# Shaping a nanobody against translation initiation factor IF-3

The target is translation initiation factor IF-3 from Cbunavirus.

Target sequence: MNRKTIRAKDVPALQCKTGFIVQRAEADYTIVIRKPNLGEEFQLVDADGKPVSFMSIETAARLLRHIPIRDMRLQML

Starting nanobody, numbered sequentially along the chain: EVQLVESGGGVVQPGRSLRLSCAASGFTFSEYGVHWVRQAPGKGLEWIGNIFFGGFADYNPSLKSLVTISRDDSTNTLYLQMNSLRAEDTAIYYCAKPEGTIPDTRDPGLFKYWGKGTLVTVSS

Here is the predicted structure of the unmutated complex.
């Protein structure tokens, strides 16, 4: 698939960004970072290129805040 | 090969503090969550907490006031600081990680990589 990827260490270099907590299934959430100007989306991945997933919205939100990203949105199934 | 090696266990008196270490190798330590788990004699595994990449920690609510998890990415070392130890804290303490991309699981049955454990005995 052609969605770009990003590792957490590289997120601070993005400007004007929003963090989406995206539900894929029950207790399975991923994070997508979007740049508002161009509509580019970046899947947050680990060092192996696999999507970082979370069992809870709370934990995903805590990671976004720590990066930091404060503009957060939820995409529920 | 993923390796996790715990150290720092021993016999301590009630009310004292102890810091455990976990030396990590074989993966990009700074980009994965690593967990502390313990097993008291005759009991099941109890998840203590983890520390995510980026350095924030998540804790078992029942243990949150007693423990602090931290990491040193320059030495690939995970720490568990335990304070005001009680006899019920006697256990084998393990560091562990899941395979791949589920850094916030609290179910030790999903962890693939484990250290051998370090024994902490709290006794007068």
């Amino acid at each position: 698939m052609n969605r770009k990827t990003i590792r957490a260490k590289d997120v601070p270099a993005l400007q004007c960004k929003t963090g989406f907590i995206v539900q894929r299934a029950e207790a399975d959430y991923t994070i997508v970072i979007r740049k508002p100007n161009l509509g580019e989306e970046f899947q947050l991945v680990d060092a192996d290129g696999k999507p970082v997933s979370f069992m809870s919205i709370e934990t995903a939100a805590r990671l976004l805040r720590h990066i930091p990203i404060r503009d957060m949105r939820l995409q529920m199934l | 090969e993923v390796q996790l090696v715990e150290s720092g266990g021993g016999v301590v008196q009630p009310g004292r503090s102890l810091r455990l270490s976990c030396a990590a190798s074989g993966f990009t330590f700074s980009e994965y969550g690593v967990h502390w788990v313990r097993q008291a004699p005759g009991k099941g595994l109890e998840w203590i907490g983890n520390i995510f990449f980026g350095g924030f920690a998540d804790y078992n609510p029942s243990l949150k006031s007693l423990v602090t998890i931290s990491r040193d990415d320059s030495t690939n070392t995970l720490y568990l600081q335990m304070n005001s130890l009680r006899a019920e804290d006697t256990a084998i303490y393990y560091c562990a990680k899941p395979e791949g991309t589920i850094p916030d699981t609290r179910d030790p049955g999903l962890f693939k990589y484990w250290g051998k454990g370090t024994l902490v005995t709290v006794s007068s």

Every structure and binding outcome here is a computed prediction, not a measurement.

## CDR1 and CDR2

What happens to binding when the binder's CDR1 takes the edit E31D?

Prediction: It likely stays put. The acidic side chain loses one carbon, but neither version docks reliably, so there are no contacts to compare. The starting design remains the current lead.

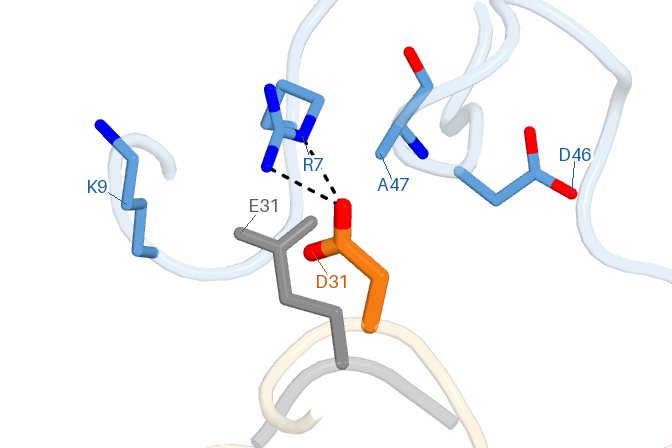
E31D near target R7, K9, D46 and A47, with the old side chain gray, the new one orange and target residues blue. Each close-up shows one of several predicted models, with close polar atoms joined by dashes; only those that persist from model to model count as bonds in the text.

Does D58N, in CDR2, tend to improve or spoil binding?

Prediction: It tends to improve it. The binder now settles into a credible pose, with N58 hydrogen-bonding to target R62. An amide can accept a hydrogen bond from arginine, but so can aspartate, so this contact alone does not explain the gain. This mutant becomes the current lead.

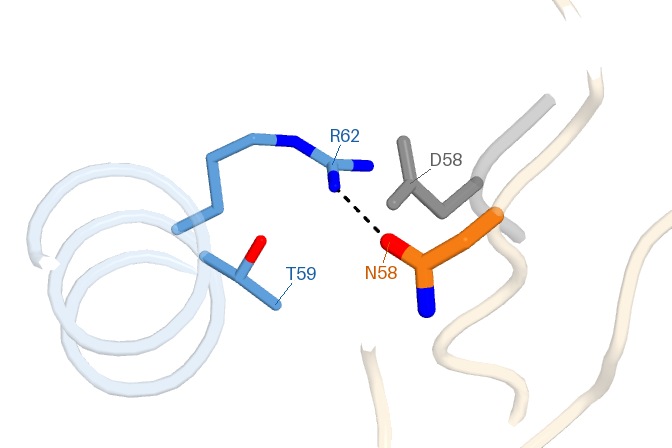
D58N beside target T59 and R62.

How would you describe the impact of E31R on binding?

Prediction: Strongly negative, most likely. In the current lead, E31 forms a salt bridge with target R7, rests against target A47 and hydrogen-bonds to its backbone. The mutant has no dependable pose, probably because it sets one positive charge against another.

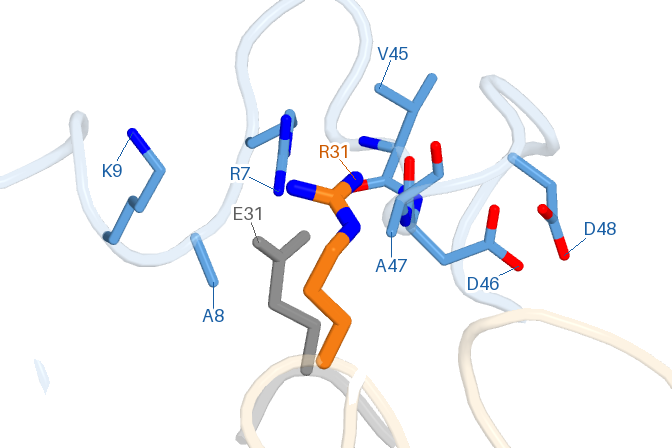
E31R laid onto the earlier pose, near target R7, K9 and A47.

How does binding shift, if at all, with A57T?

Prediction: It doesn't shift appreciably. This CDR2 position hydrogen-bonds to target R62 through its backbone, which either residue can supply. Binder Y32 gains a hydrogen bond to the backbone of target D48, without evident benefit, and the current lead keeps alanine.

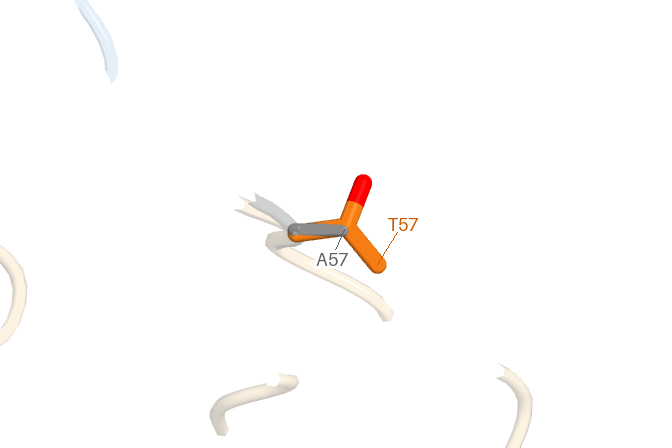
A57T, with no target residue close enough to be drawn.

## CDR3 and CDR2

What happens to binding in the G100R mutant?

Prediction: It likely stays put. G100, in CDR3, has no lasting contact with the target. Arginine brings a positive charge near target R24, an unpromising pairing that seems to cost little, perhaps because long side chains can bend apart. The edit is not kept.

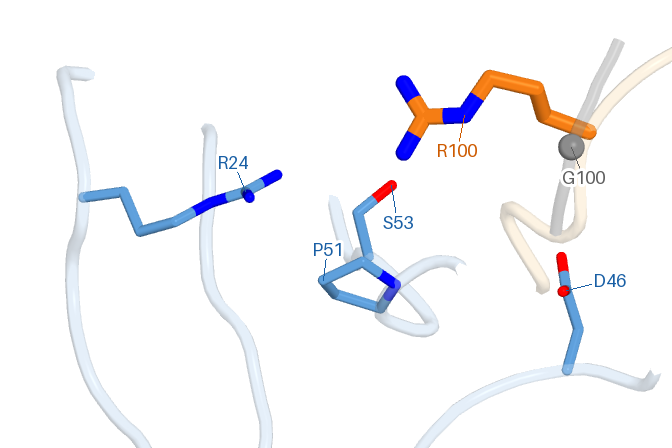
G100R with target R24, D46, P51 and S53.

Do the CDR3 edits G100S, I102R and D104E together tend to improve or spoil binding?

Prediction: They tend to spoil it. In the current lead, I102 lies against target M55. Binder D104 nestles among target F54, M55 and T59, hydrogen-bonding to the backbone of M55 and S56 and the side chains of S56 and T59. The mutant cannot be placed reliably. A longer glutamate might overshoot that network, but its effect cannot be separated from those of the other edits.

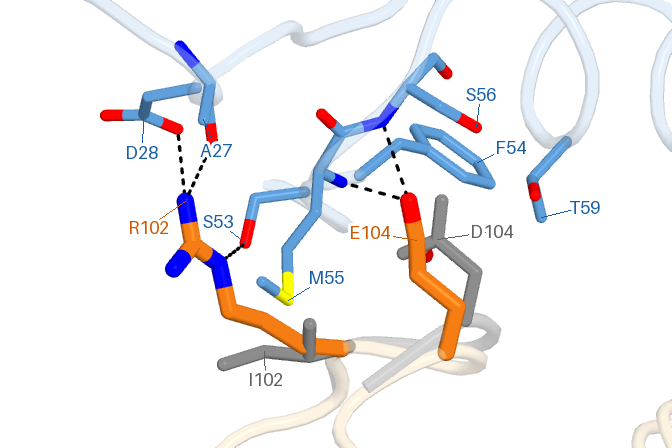
D104E and I102R near target F54, M55, S56 and T59.

How would you describe the combined impact of F56Q, N58E and P103Y?

Prediction: Negative, most likely. Binder F56 covers a helical patch made of target T59, R62, L63 and H66, while N58 bonds to target R62 and P103 sits against target V52 and F54. No convincing pose survives the edits. Trading an aromatic ring for polar glutamine plausibly costs packing, though any of the three could be responsible.

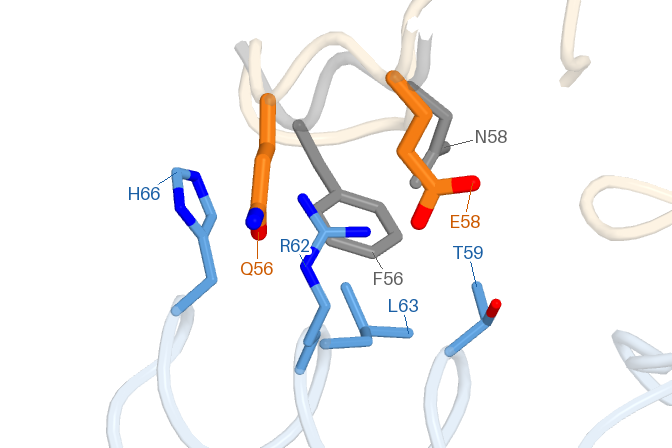
F56Q and N58E laid onto the earlier pose, against target T59, R62, L63 and H66.

Can you tell how binding shifts with G55Q?

Prediction: It hardly shifts. Glycine at this CDR2 position only grazes target H66, and glutamine does no more. Binder E31 loses its hydrogen bond to the backbone of target A47, apparently at little cost. The current lead stands.

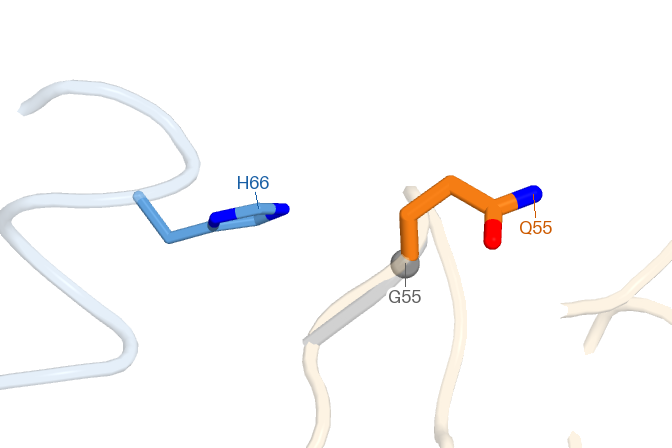
G55Q beside target H66.

## Aromatic side chains in CDR1 and CDR2

What happens to binding in the Y32D mutant?

Prediction: It likely goes up. Binder Y32 leans on target D46 and hydrogen-bonds to target D48, whereas aspartate makes no steady contact. Binder T101 now packs against target D46, and binder E31 loses its bond to the backbone of target A47.

Removing the ring may make room for CDR3, but the contacts do not explain why an acid should suit this acidic loop. The mutant becomes the current lead, carrying Y32D and D58N.

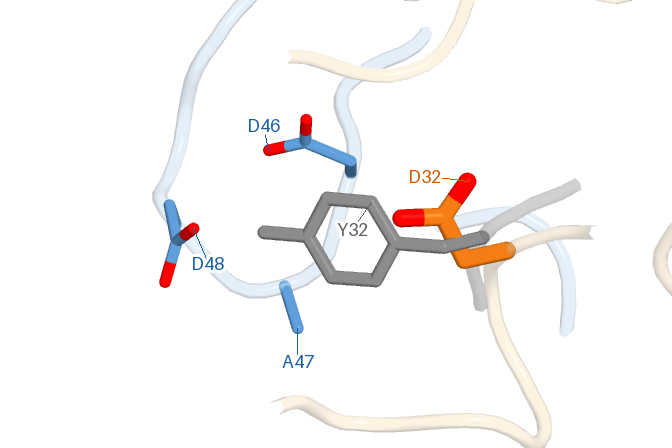
Y32D near target D46, A47 and D48.

Does F53M tend to improve or spoil binding?

Prediction: It tends to spoil it badly. F53, in CDR2, meets a hydrophobic cluster of target A8, V52 and L63, and methionine reaches only A8 and L63. Binder F52 picks up contact with target L63, while binder E31 stops packing against target A47. A broad, rigid ring probably fills this site better than a flexible chain.

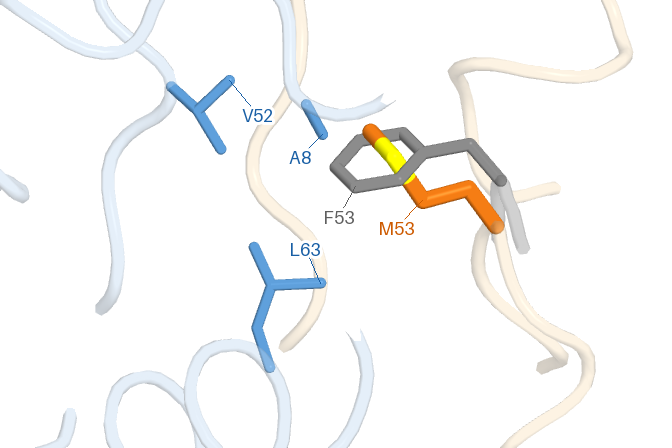
F53M among target A8, V52 and L63.

## Across the three loops

How would you describe the impact of E31D, A57T and T105L together?

Prediction: Strongly positive, most likely. Binder D31 keeps the salt bridge to target R7 and the contacts with K9 and A47, and now packs against R7 too. Binder T57 preserves the backbone bond to target R62. In CDR3, L105 settles against target M55, which threonine only brushed.

Leucine is a natural hydrophobic partner for methionine, and the other two edits each changed little alone. Those mutants had different backgrounds, however, so T105L cannot take sole credit. All three edits enter the current lead.

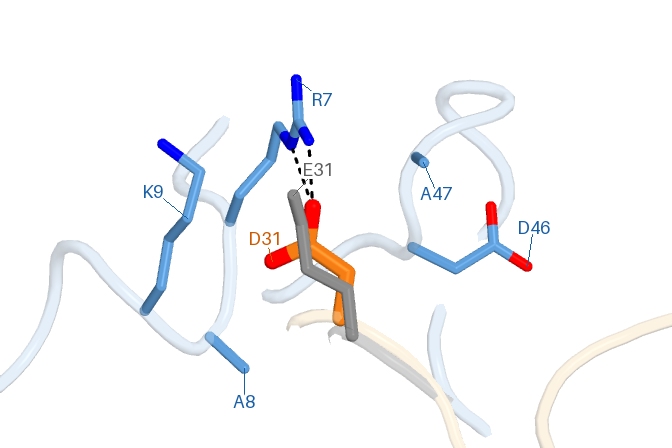
E31D with target R7, A8, K9, D46 and A47.

How does binding shift, if at all, with P103L?

Prediction: It shifts downward. Leucine keeps proline's contacts with target V52 and F54 and adds a backbone-to-backbone hydrogen bond with target S53. Elsewhere, binder F53 loses target V52 and L63 as binder F52 gains target A8 and V52. Binder D31 stops packing against target R7, and binder D32 nears the like-charged target D46. Proline's rigidity may hold CDR3 in a shape that lets the other loops fit.

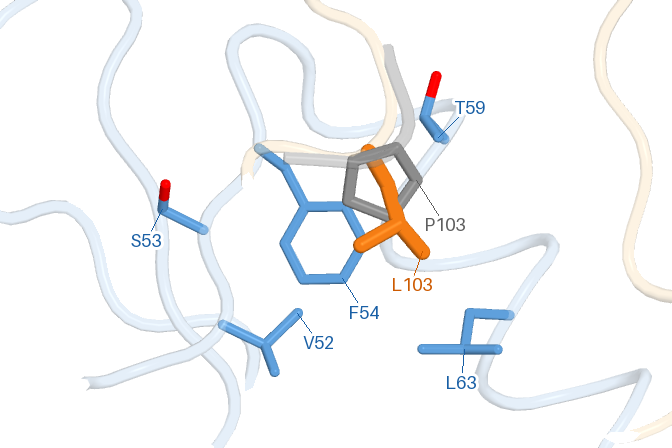
P103L near target V52, S53 and F54.

What happens to binding with S30T, D31K and P103G?

Prediction: It likely goes down sharply. No reliable pose remains. Binder S30 only skimmed target K9, but D31K reverses the charge facing target R7, and P103G removes the ring lying against target V52 and F54. The charge reversal echoes E31R, although a floppier CDR3 could matter as much, and no edit is isolated here.

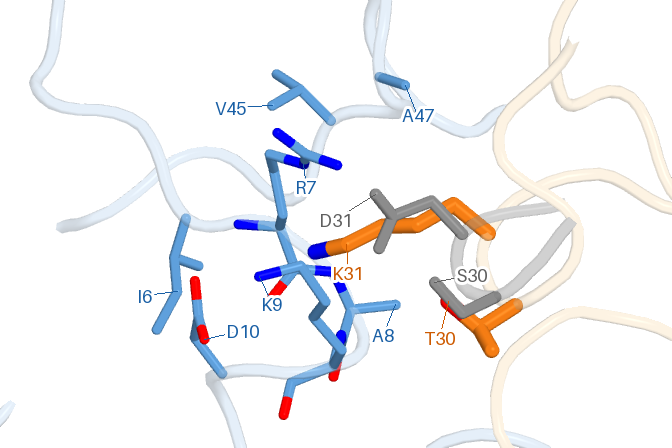
D31K and S30T laid onto the earlier pose, near target R7, K9 and A47.

Would you expect S30D to improve or spoil binding?

Prediction: It tends to spoil it. Serine at this CDR1 position lightly touches target K9, yet aspartate finds no stable partner, not even that lysine. Binder I102 gains packing with target M55, while binder F56 loses a backbone hydrogen bond to target H66. These distant changes suggest that the binder sits a little differently.

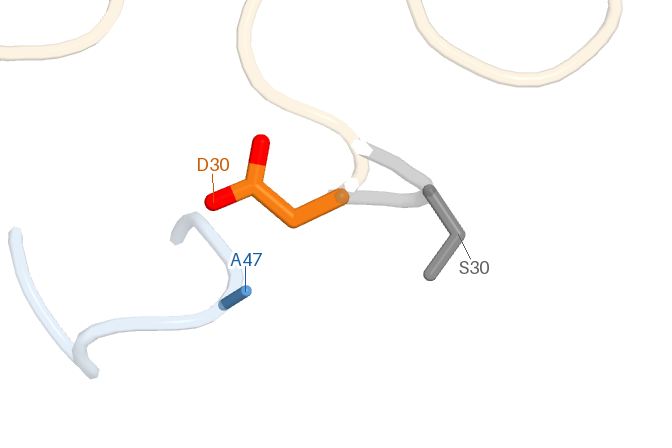
S30D near target A47, with the old binder laid onto the new pose.

## CDR3 and the contacts along the target helix

How would you describe the impact of G100Y?

Prediction: Strongly negative, most likely. Binder G100 just reaches target D46, and tyrosine holds no contact of its own. The pose moves, parting binder F53 from target V52 and binder L105 from target M55, and breaking the backbone bond from binder F56 to target H66. Arginine was tolerated here in an earlier lead, so the trouble may be the rigid ring or the changed background rather than size alone.

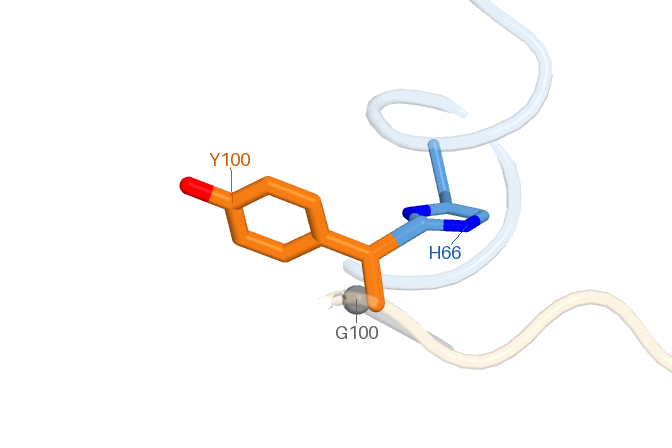
G100Y and target H66, with the old binder laid onto the new pose.

Can you tell how binding shifts with F53W, P103E and D104Y?

Prediction: It shifts steeply downward. The mutant has no trustworthy placement. Tryptophan enlarges the ring facing target A8, V52 and L63, glutamate brings charge to the nonpolar target V52 and F54, and tyrosine replaces the carboxylate bonded to target M55, S56 and T59. Each is a plausible cause, and their shares are unknown.

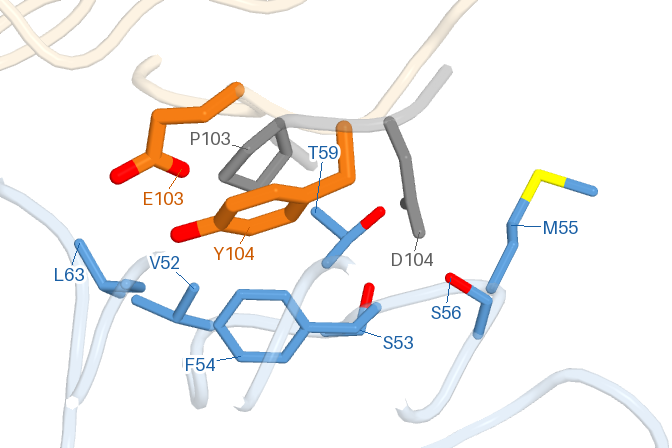
D104Y and P103E near target V52, F54, M55, S56 and T59.

What happens to binding with T57K, I102T and L105D?

Prediction: It likely goes down. Binder K57 retains the backbone bond to target R62, and T102 turns a glancing touch on target S53 into packing and a hydrogen bond. However, binder D105 scarcely reaches target M55, and binder F53 loses target V52. The lost hydrophobic contacts may outweigh the new polar one, though the edits are only tested together.

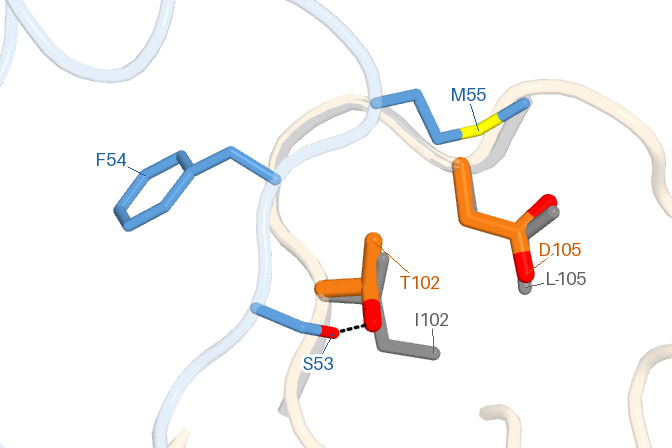
I102T and L105D beside target S53, F54 and M55.

Do F56Y, N58Y and G100N tend to improve or spoil binding?

Prediction: They tend to spoil it severely. The binder no longer docks convincingly. F56Y adds a hydroxyl to the ring lying on target T59, R62, L63 and H66, N58Y replaces the amide bonded to target R62, and G100N adds a side chain near target D46. Crowding along the helix is one possible reason, but no single edit can be blamed.

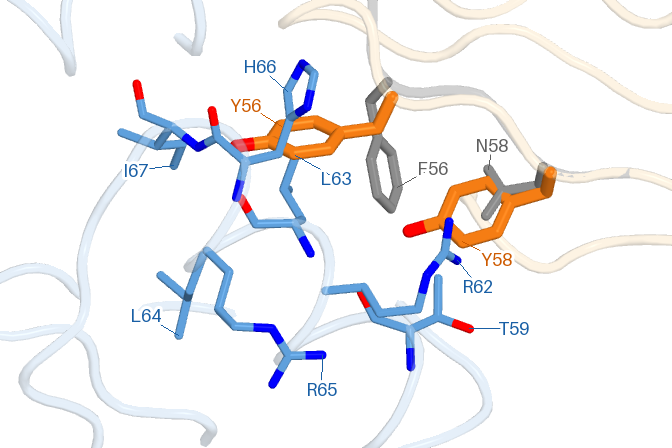
F56Y and N58Y laid onto the earlier pose, against target T59, R62, L63 and H66.

## The interface as a whole

The best design overall carries E31D, Y32D, A57T, D58N and T105L. It has a confidently modelled interface and is predicted to bind far better than the starting nanobody.

Final sequence: EVQLVESGGGVVQPGRSLRLSCAASGFTFSDDGVHWVRQAPGKGLEWIGNIFFGGFTNYNPSLKSLVTISRDDSTNTLYLQMNSLRAEDTAIYYCAKPEGTIPDLRDPGLFKYWGKGTLVTVSS

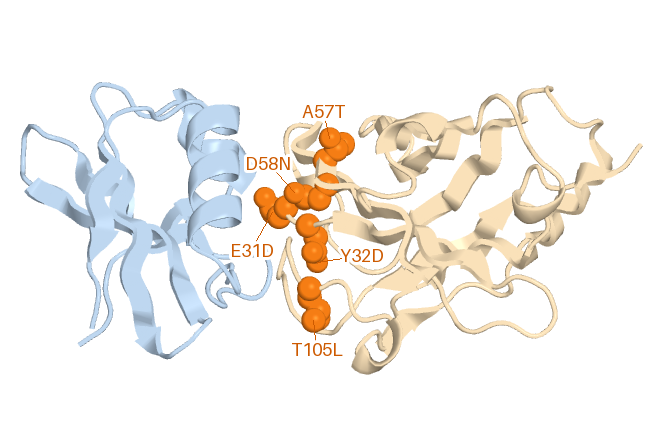
The whole final complex, with the target pale blue, the binder pale orange and side chains that differ from the start as orange spheres.

In CDR1, the predictions favor an acid at binder position 31 to pair with target R7, while T28 rests on target A47. At position 32 they prefer aspartate to tyrosine, perhaps for indirect reasons.

In CDR2, they favor phenylalanine at 53 for target A8, V52 and L63, and asparagine at 58 for target R62. Binder F56 covers the target helix, and the backbones of G54, F56 and T57 hydrogen-bond to target H66 or R62.

In CDR3, the favored arrangement has T101 against target D46, V52 and S53, proline at 103 on target V52 and F54, aspartate at 104 bonded to target M55, S56 and T59, and a hydrophobic leucine at 105 on target M55. The preferences at binder positions 56, 104 and 105 rest on contacts and combined edits, and those at 28 and 101 on contacts alone.

The predictions argue against a positive charge at binder position 31, aspartate at 30, methionine at 53, tyrosine at 100 and replacing P103. They also favor judging an edit across the whole interface, since a new local contact can come with losses in another loop.